A two-helix minibinder against the FlxA-like protein of Bordetella avium

A lone tryptophan marks one end of the binding site on the FlxA-like protein of Bordetella avium. From there the site runs along a helical surface where leucines and methionines lie among many glutamines. The binder is a 65-residue protein with two helices.

Target sequence: MIIPPSGAHPYAGRLSGNKAEAQETGNEPTWQKVLRDLQRQLQMVMQQMERVRASSAAPEQKLQQLQALNNQAATIQAQIQKTLLAQAEQMRKAPA

Starting binder sequence: TDEIEELIEFFIEIFRFILELFKDNASEADDQDAEAAKKFAELARERIKRVAKVAKKFLEPADED

A model of the two together, with the target as the first chain:
């Protein structure tokens, strides 16, 4: 089995994951992992919303579909806020 | 950190995209649906503000106030 001849695809730039950001100069904090997961979830919601926008559905049907996806986005946004606030609070309490 | 700034910017851009979708739907929809779409656009705008406010607190160089 031979690797793809050009291996250098545009999506290869996404590089099957975090290549060597060395994951950080220390340990990757849990809150960073949570934010990255939320980024992926939100990106999926965005792609679904784009499909709704491009669909041939009537405006009221698009509104209903966008509303459902917006509920998912609202959940993700709340988790983003919770994660950032929790981390900010933890930094204020660092004993040093 | 640079990674966190990129994540926050991505989140804001997605919520801005959502804002524009509801604004587009409002311009195409009839009375009641247009009003509902405008309300969801306002909610999206509020989400952008909330994320930016929290992100600013997280990214401030002075770790205390």
């Amino acid at each position: 089995m031979i690797i793809p001849p050009s291996g250098a695809h545009p999506y290869a730039g996404r590089l099957s994951g975090n290549k060597a950001e060395a994951q950080e100069t220390g340990n990757e904090p849990t809150w960073q992992k949570v934010l990255r997961d939320l980024q992926r979830q939100l990106q999926m919601v965005m792609q679904q919303m784009e499909r709704v926008r491009a669909s041939s559905a009537a405006p009221e049907q698009k509104l209903q579909q966008l509303q459902a996806l917006n509920n998912q986005a609202a959940t993700i946004q709340a988790q983003i806020q919770k994660t950032l606030l929790a981390q900010a609070e933890q930094m204020r309490k660092a004993p040093a | 950190t640079d990674e966190i700034e990129e994540l926050i910017e991505f989140f804001i851009e997605i919520f801005r995209f959502i804002l524009e979708l509801f604004k587009d739907n409002a311009s195409e929809a009839d009375d009641q649906d247009a009003e509902a779409a405008k309300k969801f656009a306002e909610l999206a705008r509020e989400r952008i503000k909330r994320v930016a406010k929290v992100a600013k607190k997280f990214l401030e160089p002075a770790d205390e106030d």

All structures here are models, and every effect on binding is predicted from their interfaces, not measured. Each variant is made from, and compared with, the working design, the best one so far. Mutated residues belong to the binder, and the residues they touch belong to the target.

Variant 1. Alanine stands in place of Arg47, and methionine in place of Arg50. Arg47 hydrogen-bonds to target Asn70 and lies across Ala74 and Gln77, while Arg50 rests on Gln81. The variant ranks lower and is set aside. The model cannot place it on the target with confidence, so its contacts are unknown. Losing the long side chain at 47 may leave the second helix poorly supported, though either mutation could be responsible.

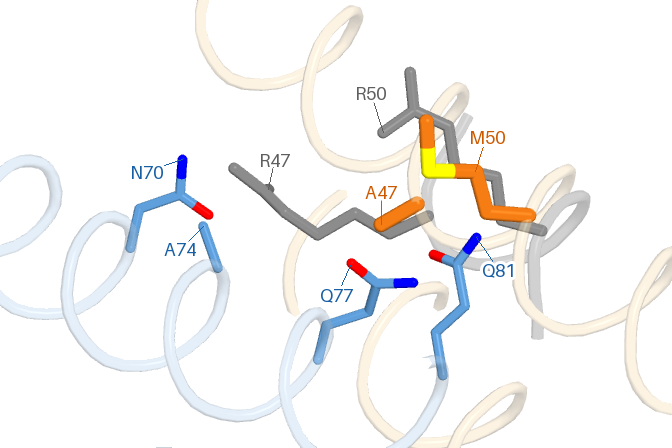
Alanine in place of Arg47 and methionine in place of Arg50, by target Asn70, Ala74, Gln77 and Gln81, with old side chains gray, new ones orange and target residues blue. In every panel, a dashed line is a polar contact in that particular model; only those that persist from model to model count as bonds in the text.

Variant 2. Serine takes the place of Phe10, which lies against target Gln39 and Gln43. Isoleucine replaces Asn25, which touches Leu63 and hydrogen-bonds to the backbone of Pro59. This pair ranks higher and becomes the working design. Ser10 hydrogen-bonds to Gln39, Ile25 leans on Arg53, and binder Ile14, Ile18 and Leu21 gain contacts, although the salt bridge from binder Glu3 to target Arg36 is lost. A small hydroxyl side chain plausibly suits the glutamines better than a ring, but the credit cannot be divided.

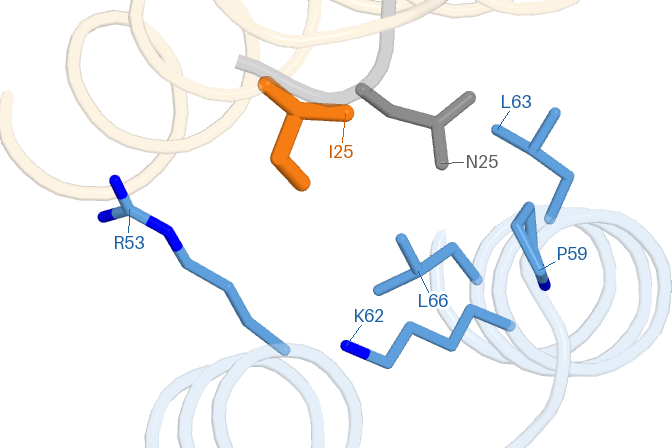
Isoleucine in place of Asn25, with target Arg53, Pro59, Lys62, Leu63 and Leu66.

Variant 3. Valine replaces Ile4, leucine replaces Ile14, and threonine replaces Arg47. Ile4 touches target Trp31, Ile14 meets Leu42, Gln43 and Met46, and Arg47 spans Asn70, Ala74 and Gln77. The result ranks far lower, and no reliable binding arrangement emerges. As in variant 1, position 47 has been shortened, which makes it a suspect. The two conservative mutations may also matter, since close packing depends on length and branching.

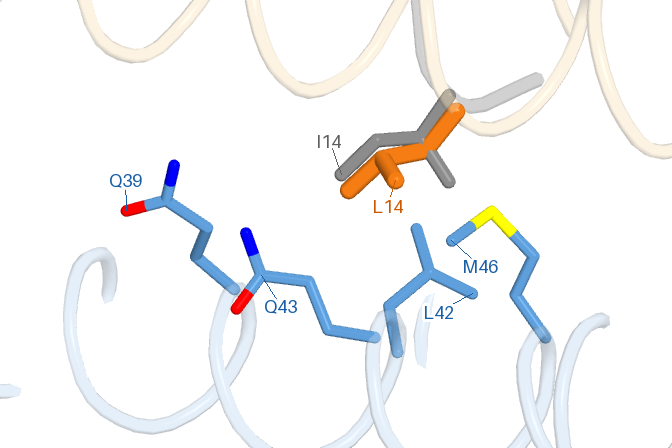
Leucine in place of Ile14, among target Gln39, Leu42, Gln43 and Met46.

Variant 4. This variant has threonine in place of Val51, which grazes target Gln77, and valine in place of Pro61, which has no consistent partner. It ranks higher, and both mutations are carried forward. Thr51 remains at the margin of Gln77, while Val61 now packs against Met91 and the Glu3 salt bridge returns. Valine may extend the nonpolar interface, and removing proline may steady the end of the helix, though neither mutation is tested alone.

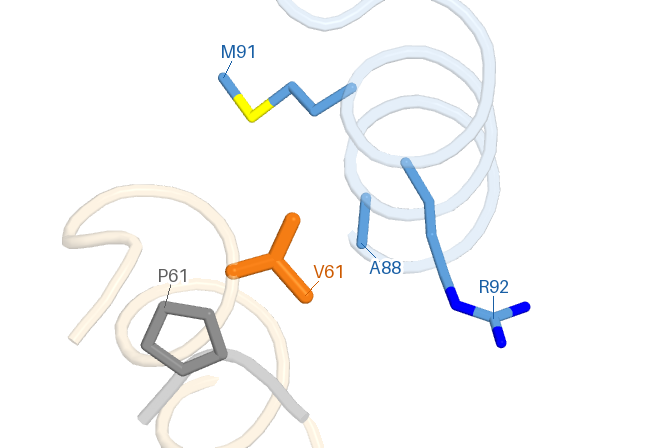
Valine in place of Pro61, beside target Ala88, Met91 and Arg92.

Variant 5. Glutamine replaces Glu3, the partner of target Arg36, and asparagine replaces Phe11, whose ring lies among Leu35, Leu38, Gln39 and Ile80. The mutations rank the design lower and are dropped. Gln3 forms no salt bridge and only brushes Gln32, and Asn11 makes just glancing contacts. A small polar amide is probably a poor substitute for a ring in this largely hydrophobic patch.

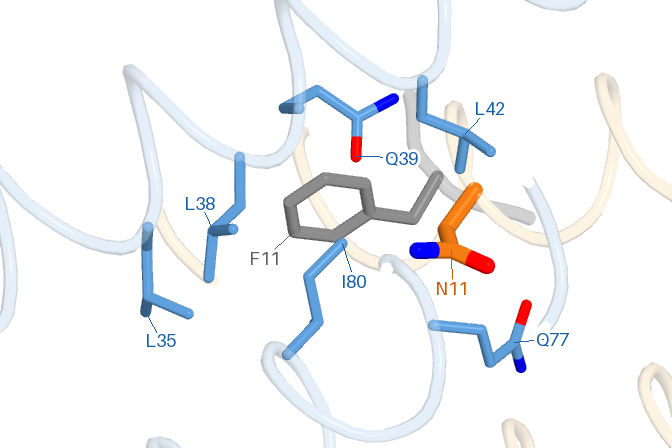
Asparagine in place of Phe11, with target Leu35, Leu38, Gln39, Leu42, Gln77 and Ile80.

Variant 6. Glutamate goes in place of Ile18, which touches target Met49, and tyrosine in place of Phe40, which touches Gln67. The ranking is essentially unchanged, so the working design stays. Glu18 still meets Met49, presumably through its methylene groups, and Tyr40 reaches Leu63, Gln67 and Asn70. The Glu3 salt bridge disappears. Both positions may be tolerant, or a gain at one may hide a loss at the other.

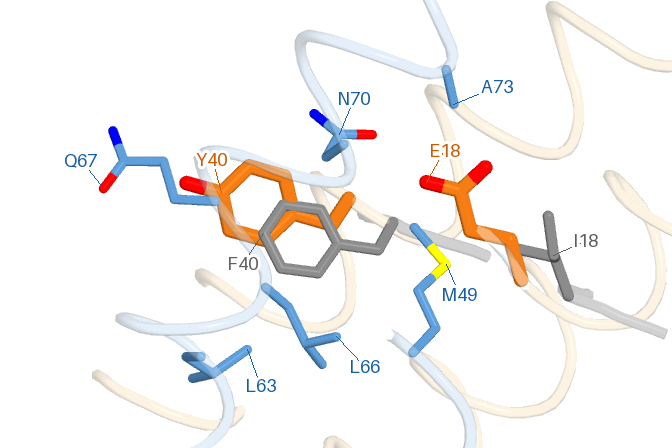
Tyrosine in place of Phe40 and glutamate in place of Ile18, with target Met49, Leu63, Gln67 and Asn70.

Variant 7. Glutamate replaces Asp33, and glutamine replaces Ala36. The aspartate rests on target Leu63, which the alanine scarcely reaches. Ranking higher, this variant becomes the working design. Both new side chains lie against Leu63, and binder Phe22 gains contact with Asn70. Longer polar residues can probably cover the leucine with their carbon stems while keeping their tips in water.

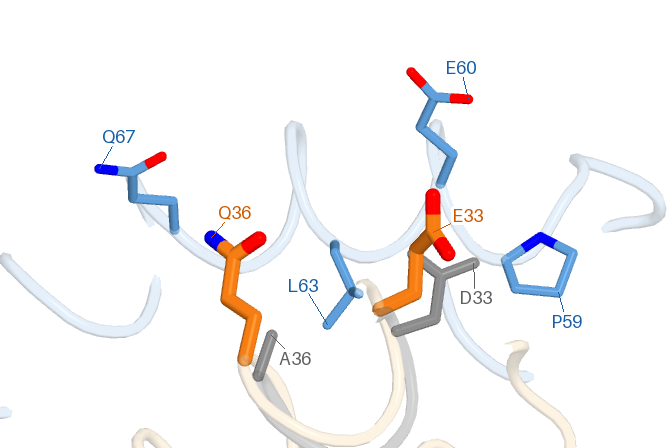
Glutamate in place of Asp33 and glutamine in place of Ala36, near target Pro59, Glu60, Leu63 and Gln67.

Variant 8. Arginine replaces Phe17, and leucines replace Arg47 and Phe58. Phe17 covers target Met46, Arg47 hydrogen-bonds to Asn70, and Phe58 touches Trp31, Leu84, Gln87, Ala88 and Met91. The variant ranks about level and is not adopted. Arg17 keeps Met46 and adds a salt bridge to Glu50, Leu47 lies on Ala73, Ala74 and Gln77, and Leu58 loses Trp31 and Leu84. Gains and losses may cancel. Position 47 evidently can do without arginine, at least in this combination.

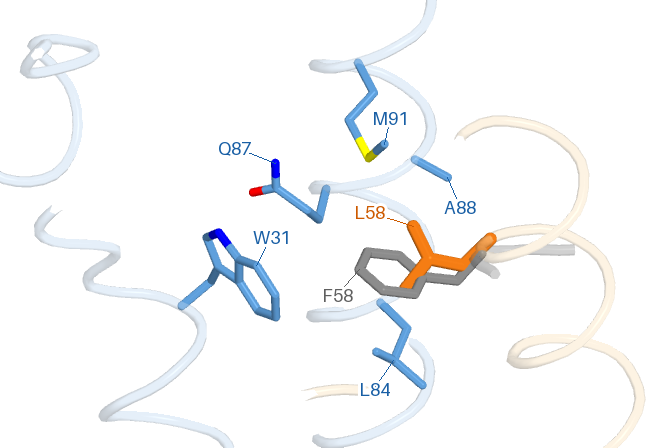
Leucine in place of Phe58, with target Trp31, Leu84, Gln87, Ala88 and Met91.

Variant 9. Methionine stands in place of Phe58, in the cluster around target Trp31, and tyrosine in place of Val61, which touches Met91. The combination ranks lower. Met58 keeps the ring's partners, whereas Tyr61 leaves Met91 for Ala88 and Arg92. The Glu3 salt bridge and a hydrogen bond from binder Thr51 to target Gln77 are lost. Tyrosine may be too bulky here, or flexible methionine may fill the space less well than a ring.

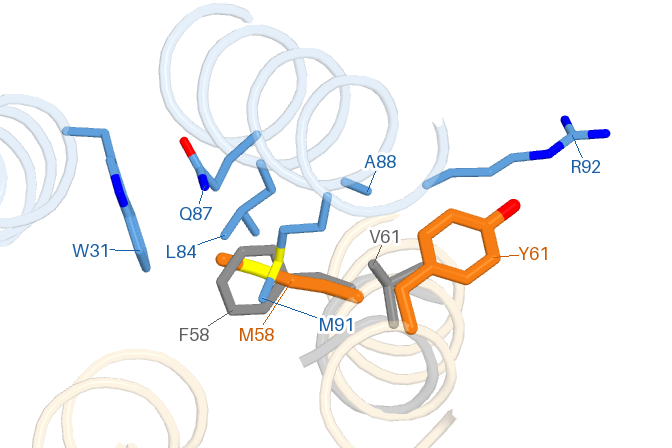
Methionine in place of Phe58 and tyrosine in place of Val61, with target Trp31, Leu84, Ala88, Met91 and Arg92.

Variant 10. Glutamine replaces Glu3, which bonds to target Gln32 and Arg36, and leucine replaces Phe17, which lies on Met46. The design ranks neither appreciably higher nor lower, and the mutations are not kept. Leu17 holds the Met46 contact, while Gln3 only skims its former partners. The salt bridge therefore seems dispensable, which points to the loss of Phe11 as the likelier cause of the decline in variant 5.

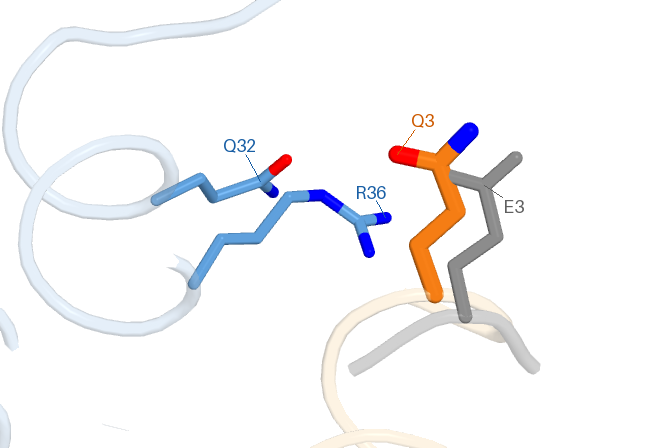
Glutamine in place of Glu3, beside target Gln32 and Arg36.

Variant 11. Isoleucine takes the place of Leu21, which contacts target Met49, Glu50 and Arg53, and lysine that of Ala37, at the fringe of Leu63. This variant ranks far lower. Ile21 keeps the same partners and Lys37 packs against Leu63, so the contacts do not explain the fall. A β-branched residue or a bulky lysine might disturb the binder's own helices, but that is conjecture.

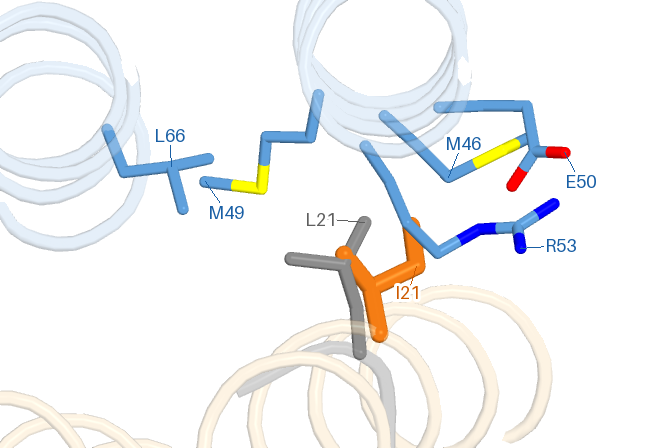
Isoleucine in place of Leu21, with target Met46, Met49, Glu50, Arg53 and Leu66.

Variant 12. Valine replaces Phe11, which sits among target Leu35, Leu38, Gln39 and Ile80, and glycine replaces Ala29, a loop residue with no lasting target contact. The pair ranks lower. Val11 retains Gln39 and Ile80 but reaches neither leucine, suggesting that this patch needs size as well as hydrophobicity. Glycine makes no contact either, though it could loosen the loop.

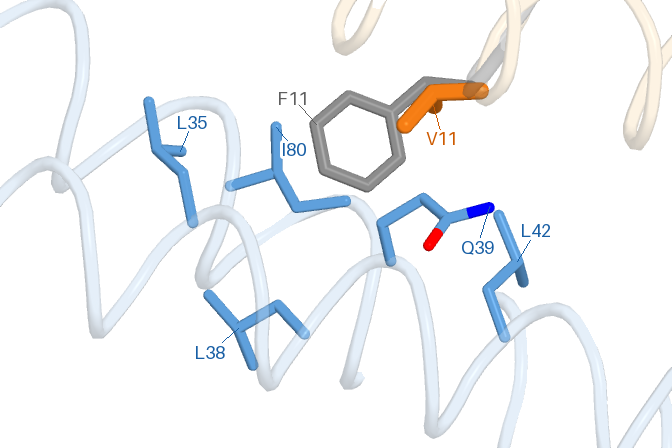
Valine in place of Phe11, with target Leu35, Leu38, Gln39, Leu42 and Ile80.

Variant 13. Valine again replaces Phe11, now with aspartate in place of Glu33 and serine in place of Ala62. Glu33 lies on target Leu63, and Ala62 just reaches Met91. Against the working design, it ranks lower. Val11 touches only Leu42 and Ile80, Asp33 brings its negative charge close to Glu60, and Ser62 stays peripheral. Repulsion may contribute, but the mutation shared with variant 12 again implicates the missing ring.

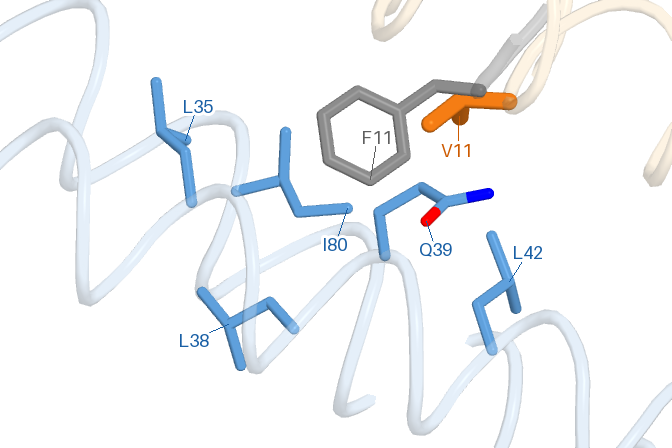
Valine in place of Phe11, shown among target Leu35, Leu38, Gln39, Leu42 and Ile80.

Variant 14. Arginine goes in place of Ile25, and phenylalanine in place of Leu43. Both old residues touch the target only lightly, Ile25 at Leu63 and Leu66, and Leu43 at Asn70. The outcome is a far lower rank. Arg25 hydrogen-bonds to the backbone of Pro59, and Phe43 still hardly meets Asn70. These contacts give no clear reason, although a charge near the leucines or a ring crowding the binder's core could be costly.

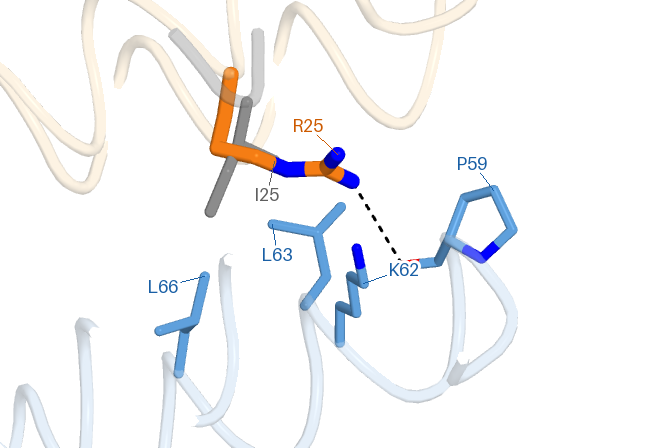
Arginine in place of Ile25, with target Pro59, Lys62, Leu63 and Leu66.

Variant 15. Lysine replaces Phe11, leucine replaces Phe40, and arginine replaces Ala55. Phe11 fills the patch by target Leu35 and Ile80, Phe40 covers Leu63 and Gln67, and Ala55 grazes Leu84. The variant ranks far lower, and the binder shifts on the target. Lys11 hydrogen-bonds to Gln81 instead of filling the patch, Leu40 keeps only Gln67, and Arg55 finds no stable partner. Binder Ile4 also loses Trp31. The cost of burying a charge at 11 may drive the shift, though the other mutations could contribute.

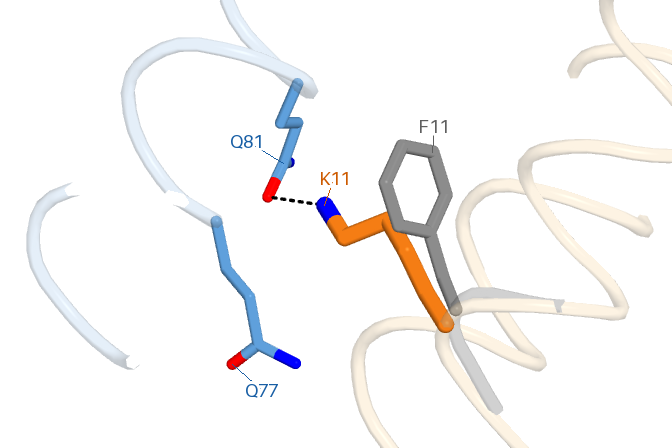
Lysine in place of Phe11, with target Gln77 and Gln81 and the old binder laid onto the new pose.

Variant 16. Leucine replaces Glu28, which has no regular target contact, and methionines replace Phe40 and Arg47. Phe40 lies on target Leu63 and Gln67, while Arg47 bonds to Asn70 and touches Ala74 and Gln77. This variant ranks higher and is adopted. Leu28 stays clear of the target. Met40 keeps the ring's partners and adds a backbone hydrogen bond with Asn70, Met47 covers Ala73, Ala74 and Gln77, and binder Leu43 gains Ala74. Flexible nonpolar chains probably fit well over the small alanines and the glutamine stems, though no mutation is isolated.

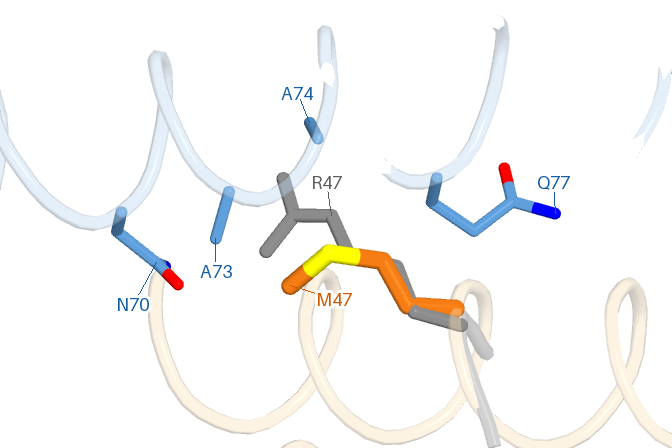
Methionine in place of Arg47, with target Asn70, Ala73, Ala74 and Gln77.

Variant 16 is the best design overall. It ranks far higher than the start, and its interface is predicted with confidence. It carries Ser10, Ile25, Leu28, Glu33, Gln36, Met40, Met47, Thr51 and Val61.

Final binder sequence: TDEIEELIESFIEIFRFILELFKDIASLADDQEAEQAKKMAELAREMIKRTAKVAKKFLEVADED

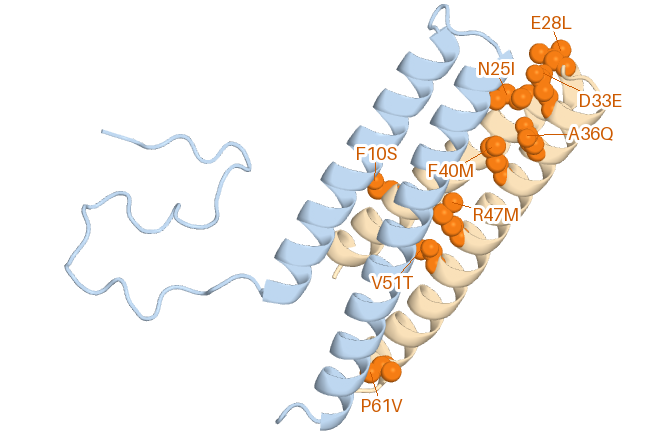
The final complex, with the target pale blue, the binder pale orange and side chains that differ from the start as orange spheres.

The predictions favor a long nonpolar interface with polar edges. On the binder's first helix, they favor phenylalanine at 11, against target Leu35 and Ile80, since every variant with a smaller or charged residue there ranks lower. Binder Ile4, Ile14, Phe15 and Phe22 continue the packing from target Trp31 through Leu42 and Met46 to Leu66, though their individual worth is untested. Serine suits position 10, beside Gln39, while positions 3, 17 and 18 appear more forgiving.

On the second helix, the predictions favor long polar side chains at 33 and 36, by target Leu63, and methionines at 40 and 47, along the stretch from Leu63 to Gln77. Phe58 and Val61 cover the end of the site around Trp31, Leu84 and Met91. Because mutations come in groups, the cautions are tentative: avoid alanine or threonine at 47, aspartate at 33 near target Glu60, and the pairings of Ile21 with Lys37, Arg25 with Phe43, and Met58 with Tyr61.